# Mutations in a minibinder against the periplasmic mercury ion-binding protein

Target, the bacterial periplasmic mercury ion-binding protein: MKATLRTVIFAGTLLTTTSAFAGEQTVTLEVSGMTCASCPYIVKQTLAAVDGVTDVEVSFAEKSAVVTYDDSKTEVAALTAATGDMGFPSTVKE

Starting binder: SPSERERRRIRRMVRIMRNIIRDMRRRIRRRGGGGEAEAALDRAERMLDEIERNQRDPRKYMEYFAKNLP

The two are predicted to dock like this:
């Protein structure tokens, strides 16, 4: 019965340290220029179109957008550049 | 080059706005359509066509889109 002992259990060294989970980050942007009823929707869609963004919540009352993104795919500078290119300058809010 | 960077910026901005208009039109049509709302989207698309064709800065037109999209 020796031959059957070669059951292949590759140790899943799953361990590659791997915090291979993407570094999901959340940032709040202060967004200028939202002066119209459709503006929050435009800002939301602009941010959602950035590769790596997973969630966007825009507040017209607070003039802000809370953006959740994968920091291995994008960074805050890309988010603020996107809104600025569409005419909604933004900066990181505390 | 600077002018190539600006052309890429214009194309990206136009693409984002076309996607927004497409999504708005889908929503309007799911609610039974709206002649004036769809006409406004048609005008916005024609404006985007002109911006892209003439390589104009779409930021100068964002107030128009903000006020005239449904």
């Amino acid at each position: 019965m020796k031959a059957t002992l070669r059951t292949v259990i590759f140790a899943g060294t799953l361990l590659t340290t791997t915090s291979a989970f993407a570094g999901e980050q959340t940032v709040t942007l202060e967004v200028s220029g939202m002066t119209c009823a459709s503006c929050p929707y435009i800002v939301k869609q602009t941010l959602a179109a950035v590769d790596g963004v997973t969630d966007v919540e825009v507040s017209f009352a607070e003039k802000s957008a809370v953006v959740t993104y994968d920091d291995s795919k994008t960074e805050v500078a890309a988010l603020t550049a996107a809104t600025g290119d569409m005419g909604f300058p933004s900066t990181v809010k505390e | 080059s600077p002018s190539e960077r600006e052309r890429r910026r214009i194309r990206r901005m136009v693409r984002i706005m076309r996607n927004i208009i497409r999504d708005m039109r889908r929503r309007i049509r799911r609610r039974g359509g709206g002649g004036e709302a769809e006409a406004a989207l048609d005008r916005a698309e024609r404006m985007l066509d002109e911006i892209e064709r003439n390589q104009r800065d779409p930021r100068k037109y964002m107030e128009y889109f903000a006020k005239n999209l449904p």

All structures and outcomes below were computed, and remain plausible predictions untested by experiment.

## Helix 3 and the charged start of helix 1

Engineered into the starting binder, the E63→P mutation tightened predicted binding and was kept. Neither side chain at this helix 3 position contacted the target steadily. Nearby, binder F65 gained contact with target I42, and binder A66 and L69 with target S38, while contacts from binder M17 to target M86 and binder A66 to target C36 lapsed. Proline may have acted indirectly by reshaping the end of the helix.

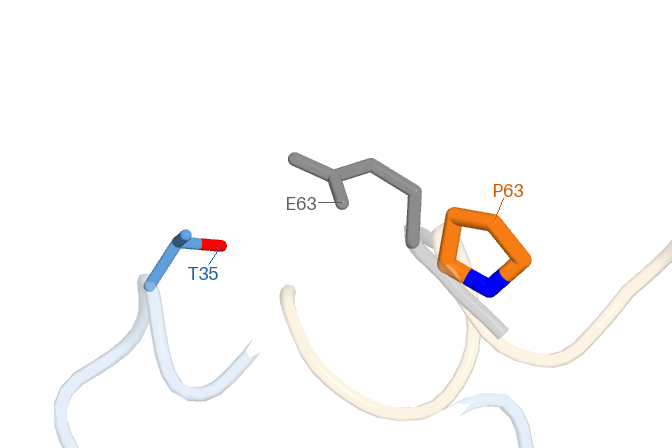
E63→P near target T35, with the old side chain gray, the new one orange and target residues blue. In every panel, a dashed line is a polar contact in that particular model; a bond that most other predictions lack is treated as absent in the text.

With R9→E and R12→W in helix 1, modelled binding worsened greatly. Binder R9 had formed a salt bridge with target D85, while binder R12 only grazed target A49 and V50. The candidate could not be placed reliably on the target. Repulsion between glutamate and aspartate was a plausible cause, although the tryptophan may have contributed.

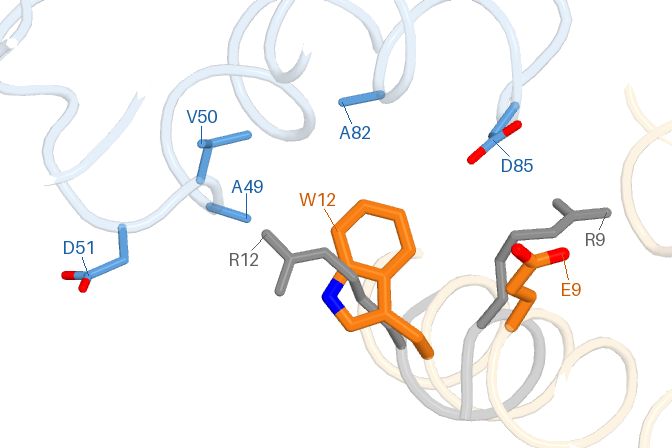
R9→E and R12→W with target A49, V50, D51, A82 and D85.

K67→H left an equally good binder in the prediction and was not adopted at this stage. The helix 3 lysine had no steady partner, and histidine merely brushed target T35 and C36. Binder I16 gained contact with target T46, while binder A66 lost its backbone hydrogen bond to target S38.

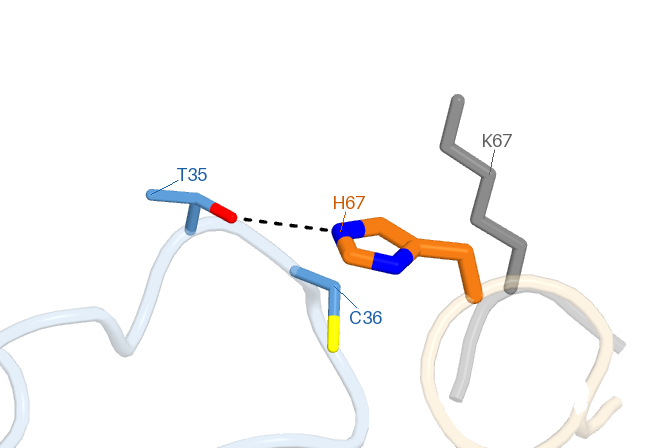
K67→H beside target T35 and C36.

## Around target D85, G87 and Y41

R59→N left the predicted hold on the target looser than that of the best design so far. Like arginine, asparagine in helix 3 rested against target D85, and it added a hydrogen bond to the backbone of target G87. That bond may not have compensated for removing a positive charge beside an acidic residue.

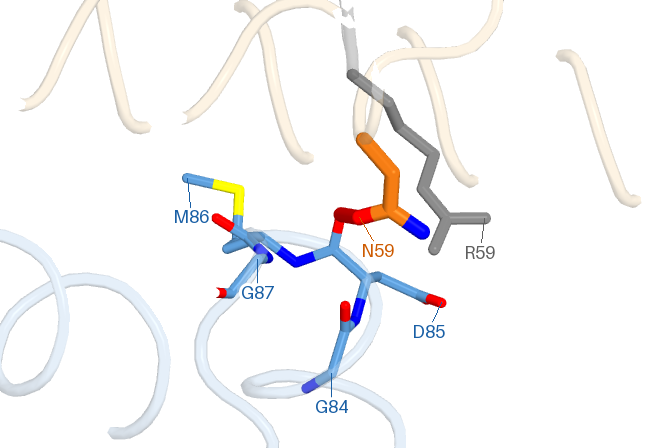
R59→N with target G84, D85, M86 and G87.

The candidate combining R59→K and K67→H was a large predicted improvement, and both mutations were carried forward. Lysine kept the positive charge against target D85 and also reached target G87, while histidine had no steady contact. Binder M17 regained target M86, and binder M62 met target I42. Because K67→H alone had been neutral, the lysine probably drove the gain, though the two may have cooperated.

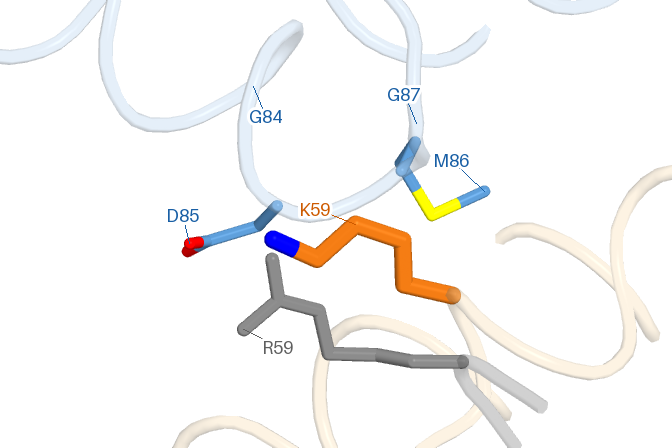
R59→K with target G84, D85, M86 and G87.

Introduced into the best design so far, M24→I greatly loosened predicted binding. The helix 1 methionine had lain against target Y41, whereas the shorter, branched isoleucine only skimmed target S38. Despite some new contacts, binder R9, K59 and M62 lost packing against target D85, G87 and I42, respectively, suggesting that the wider interface had shifted in this candidate.

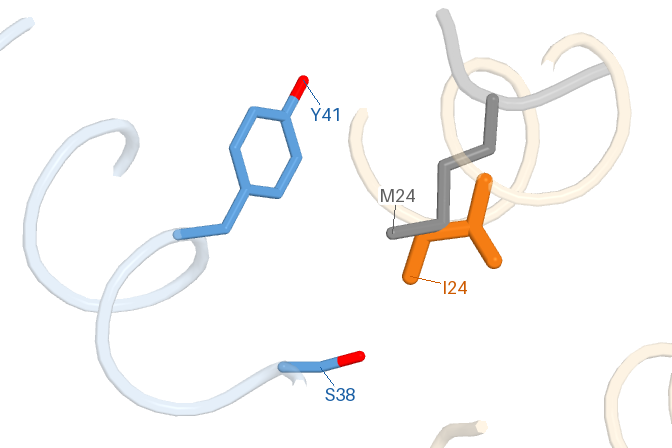
M24→I near target S38 and Y41.

For K59→E with F65→Q, both in helix 3, computed binding fell sharply and no dependable bound arrangement emerged. The first mutation put a negative charge beside target D85, and the second replaced an aromatic contact with target I42 by a polar amide. Either could have been responsible.

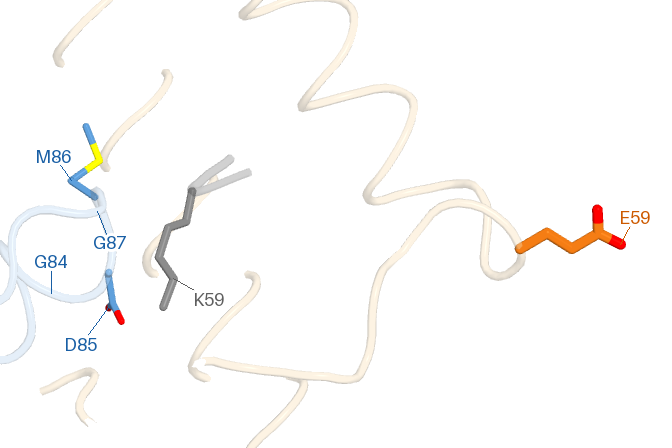
K59→E, overlaid on the earlier design's pose, with target G84, D85, M86 and G87.

## The surface formed by target I42, M86 and F88

G35→R, A44→M and P58→L together made a stronger predicted binder, and all were retained. The two helix 2 positions had no steady target contact before or after. In the loop preceding helix 3, leucine made a nonpolar contact with target M86 that proline had lacked, although binder M17 lost target M86 and binder F65 lost target I42. The leucine offered the most direct explanation, but its effect was not isolated.

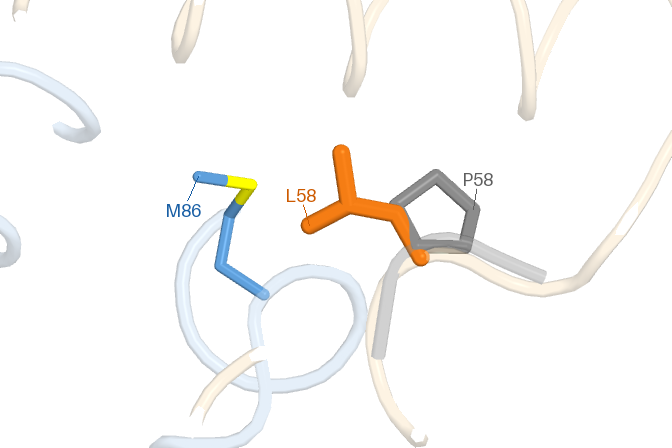
P58→L beside target M86.

D23→L and A66→R left the modelled grip looser. In helix 1, aspartate had lightly touched target Y41 and Q45, and leucine grazed only the latter. In helix 3, arginine exchanged alanine's backbone hydrogen bond to target S38 for one to the backbone of target G87, and lay against target C36, C39 and F88. Binder L69 lost target I42. These mixed changes did not clearly explain the decline.

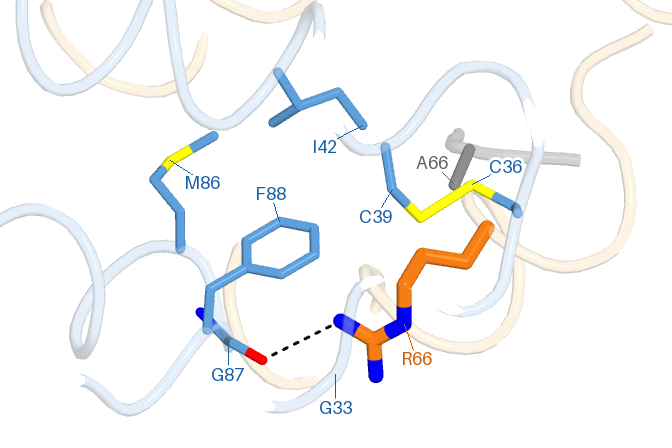
A66→R among target C36, C39, G87 and F88.

Pairing R9→E with I16→L gave a large predicted regression, with no reliable placement on the target. The charge reversal again removed the salt-bridge partner of target D85. Binder I16, also in helix 1, had nestled against target T46, A49 and M86, but any cost of leucine's different branching could not be separated out.

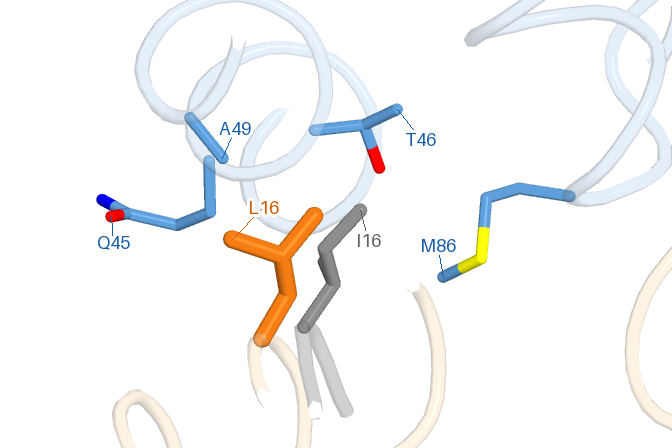
I16→L, overlaid on the earlier design's pose, with target Q45, T46, A49 and M86.

Built into the best design so far, I20→E and K59→L greatly weakened predicted binding and left the binder's position uncertain. Binder I20 in helix 1 had fitted against target Y41, I42 and Q45, where burying a carboxylate would probably be costly. Binder K59, then touching target G87, lost its charge at the same time, so the cause remained ambiguous.

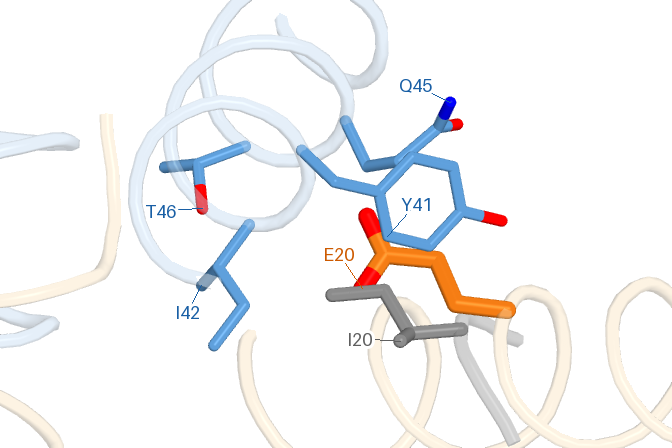
I20→E, overlaid on the earlier design's pose, with target Y41, I42, Q45 and T46.

With R9→K and M62→F, expected binding worsened greatly. Lysine kept the charge but lost the salt bridge, scarcely reaching target D85. Phenylalanine in helix 3 met target I42, M86 and F88 as methionine had, yet binder I16 and L58 both lost target M86. Lysine's shorter reach, crowding by the rigid ring, or both may have been at fault.

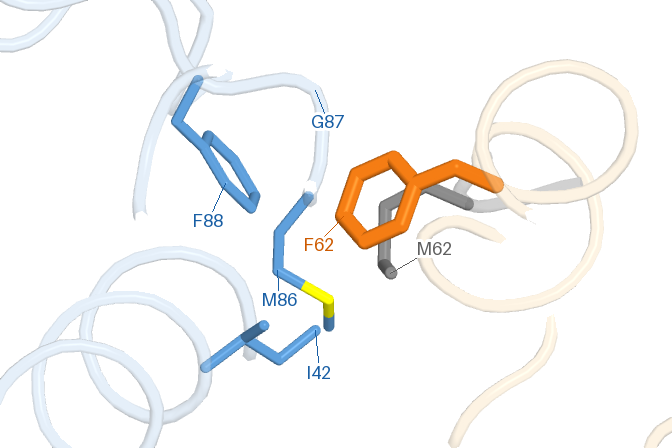
M62→F with target I42, M86, G87 and F88.

R9→Y alone made a far weaker predicted binder, for which no trustworthy complex was obtained. Neutral tyrosine could not reproduce the salt bridge to target D85. This candidate isolated binder position 9 and supported the inference that losing arginine had also hurt the earlier combinations.

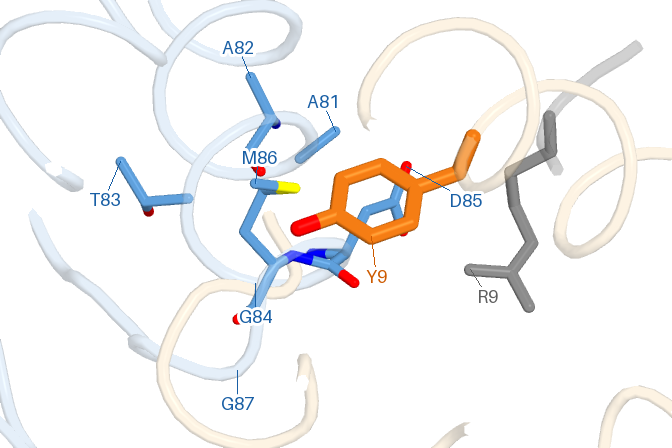
R9→Y, overlaid on the earlier design's pose, with target A81 through G87.

## Helices 1 and 3 across target Y41, Q45 and M86

M24→I with K60→P left the predicted hold tighter, and both were carried forward. Neither new side chain contacted the target steadily. Binder M17 regained target M86 and binder K59 regained target D85, while binder M62 lost target F88. By this stage binder M24 only brushed target Y41, which may explain why a previously damaging mutation was tolerated. The helix 3 proline may also have adjusted the fit, but neither mutation could be credited alone.

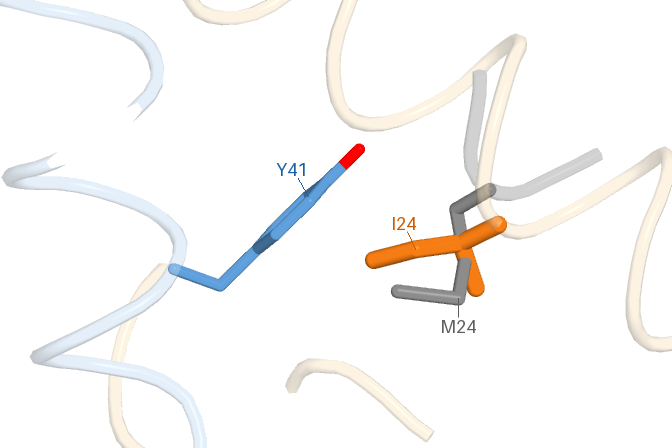
M24→I near target Y41.

The candidate carrying M13→N, L58→M and A66→M fell far behind the best design so far in predicted binding, and its bound geometry was unresolved. Binder M13 in helix 1 had covered target D85 and M86, binder L58 had touched target M86, and binder A66 had made a backbone hydrogen bond to target S38. A short, polar asparagine plausibly suited the target methionine poorly, though any of the mutations could have contributed.

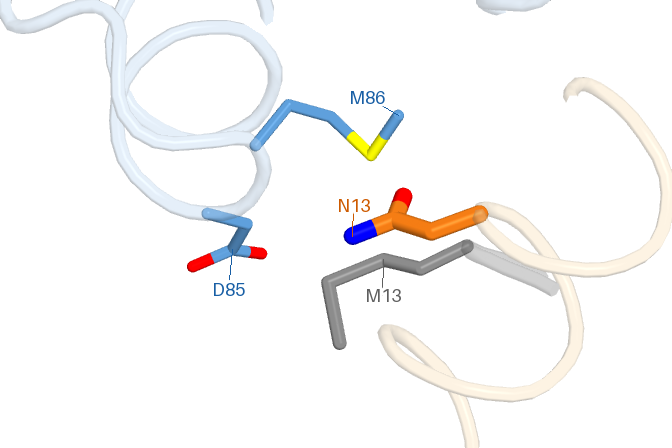
M13→N, overlaid on the earlier design's pose, with target D85 and M86.

Added together, R27→L and K59→Y greatly loosened modelled binding. Leucine gave up a glancing helix 1 contact with target Y41, while tyrosine kept target G87 but lost target D85. The result was consistent with a preference for positive charge at binder position 59, without proving it.

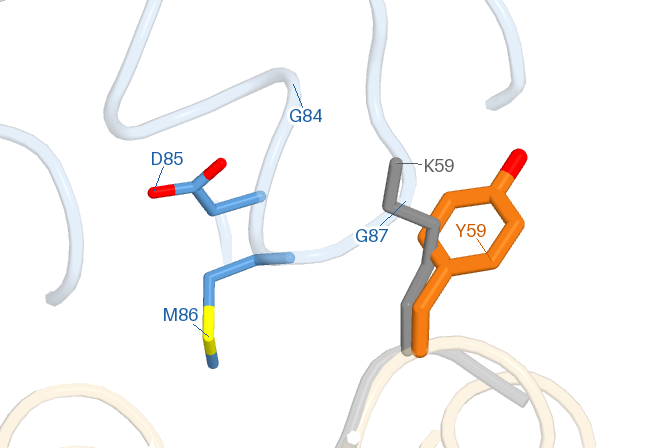
K59→Y with target G84, D85, M86 and G87.

For D23→R with L69→F, predicted binding dropped steeply. Arginine traded the aspartate's hydrogen bond to target Y41 for a hydrogen bond and packing with target Q45. In the binder's tail, phenylalanine kept leucine's contact with target I42 but not with target S38. Either larger side chain may have fitted less well.

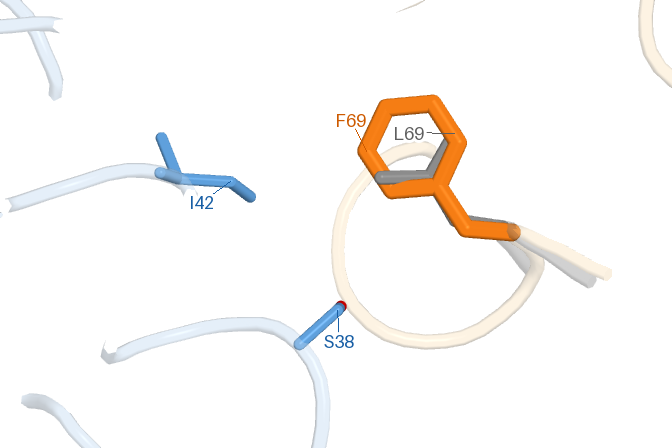
L69→F beside target S38 and I42.

R9→Y and I20→Q produced a much weaker predicted binder that could not be positioned with confidence. The tyrosine had already been severely damaging alone. The candidate therefore said little about placing polar glutamine against target Y41, I42 and Q45.

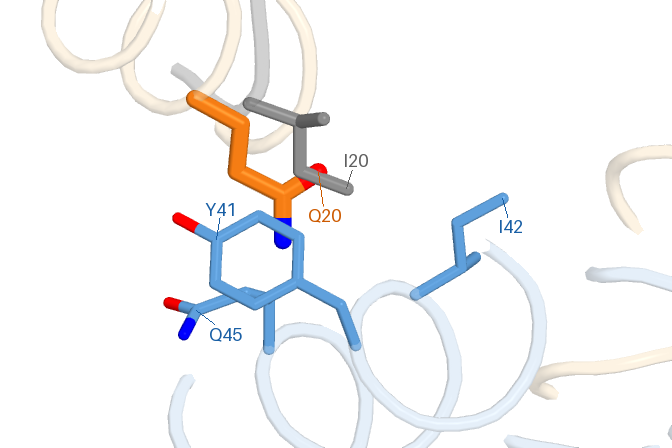
I20→Q, overlaid on the earlier design's pose, with target Y41, I42 and Q45.

I20→Y left the computed hold far looser, with no reliable bound arrangement. As a single mutation, it tied the loss to binder position 20. The site formed by target Y41, I42 and Q45 probably accommodated compact, nonpolar isoleucine better than a bulky ring with a polar tip.

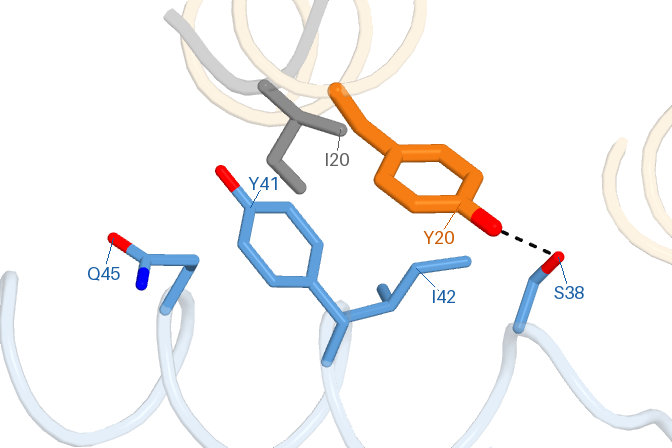
I20→Y with target S38, Y41, I42 and Q45.

## The whole interface

The best design overall carried M24→I, G35→R, A44→M, P58→L, R59→K, K60→P, E63→P and K67→H. It was predicted to bind far better than the starting binder, through a confidently modelled interface.

Its sequence: SPSERERRRIRRMVRIMRNIIRDIRRRIRRRGGGREAEAALDRMERMLDEIERNQRDLKPYMPYFAHNLP

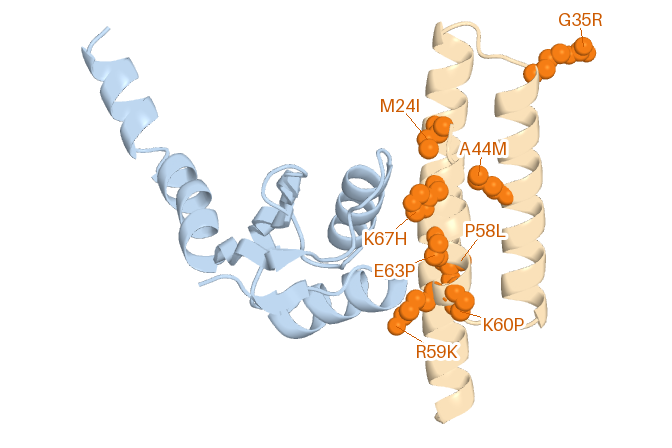
The final complex, with the target pale blue, the binder pale orange and side chains that differ from the start as orange spheres.

Against this target, the predictions favored positive charge around target D85, supplied by arginine at binder position 9 and lysine at 59. They also favored nonpolar cover of target M86, from binder M13, I16, M17, L58 and M62, and of target I42, from binder I20, M62 and L69. At the edges, binder D23 hydrogen-bonded to target Y41, binder A66 made a backbone hydrogen bond to target S38, and binder H67 rested against target C36. Proline at binder position 63, and possibly at 60, appeared to help indirectly.

The predictions argued most clearly against replacing binder R9, putting tyrosine at position 20 or removing the positive charge at 59. Less certainly, since the evidence came from combined mutations, they disfavored polar residues at binder positions 13 and 20 and bulkier ones at 23, 62, 66 and 69.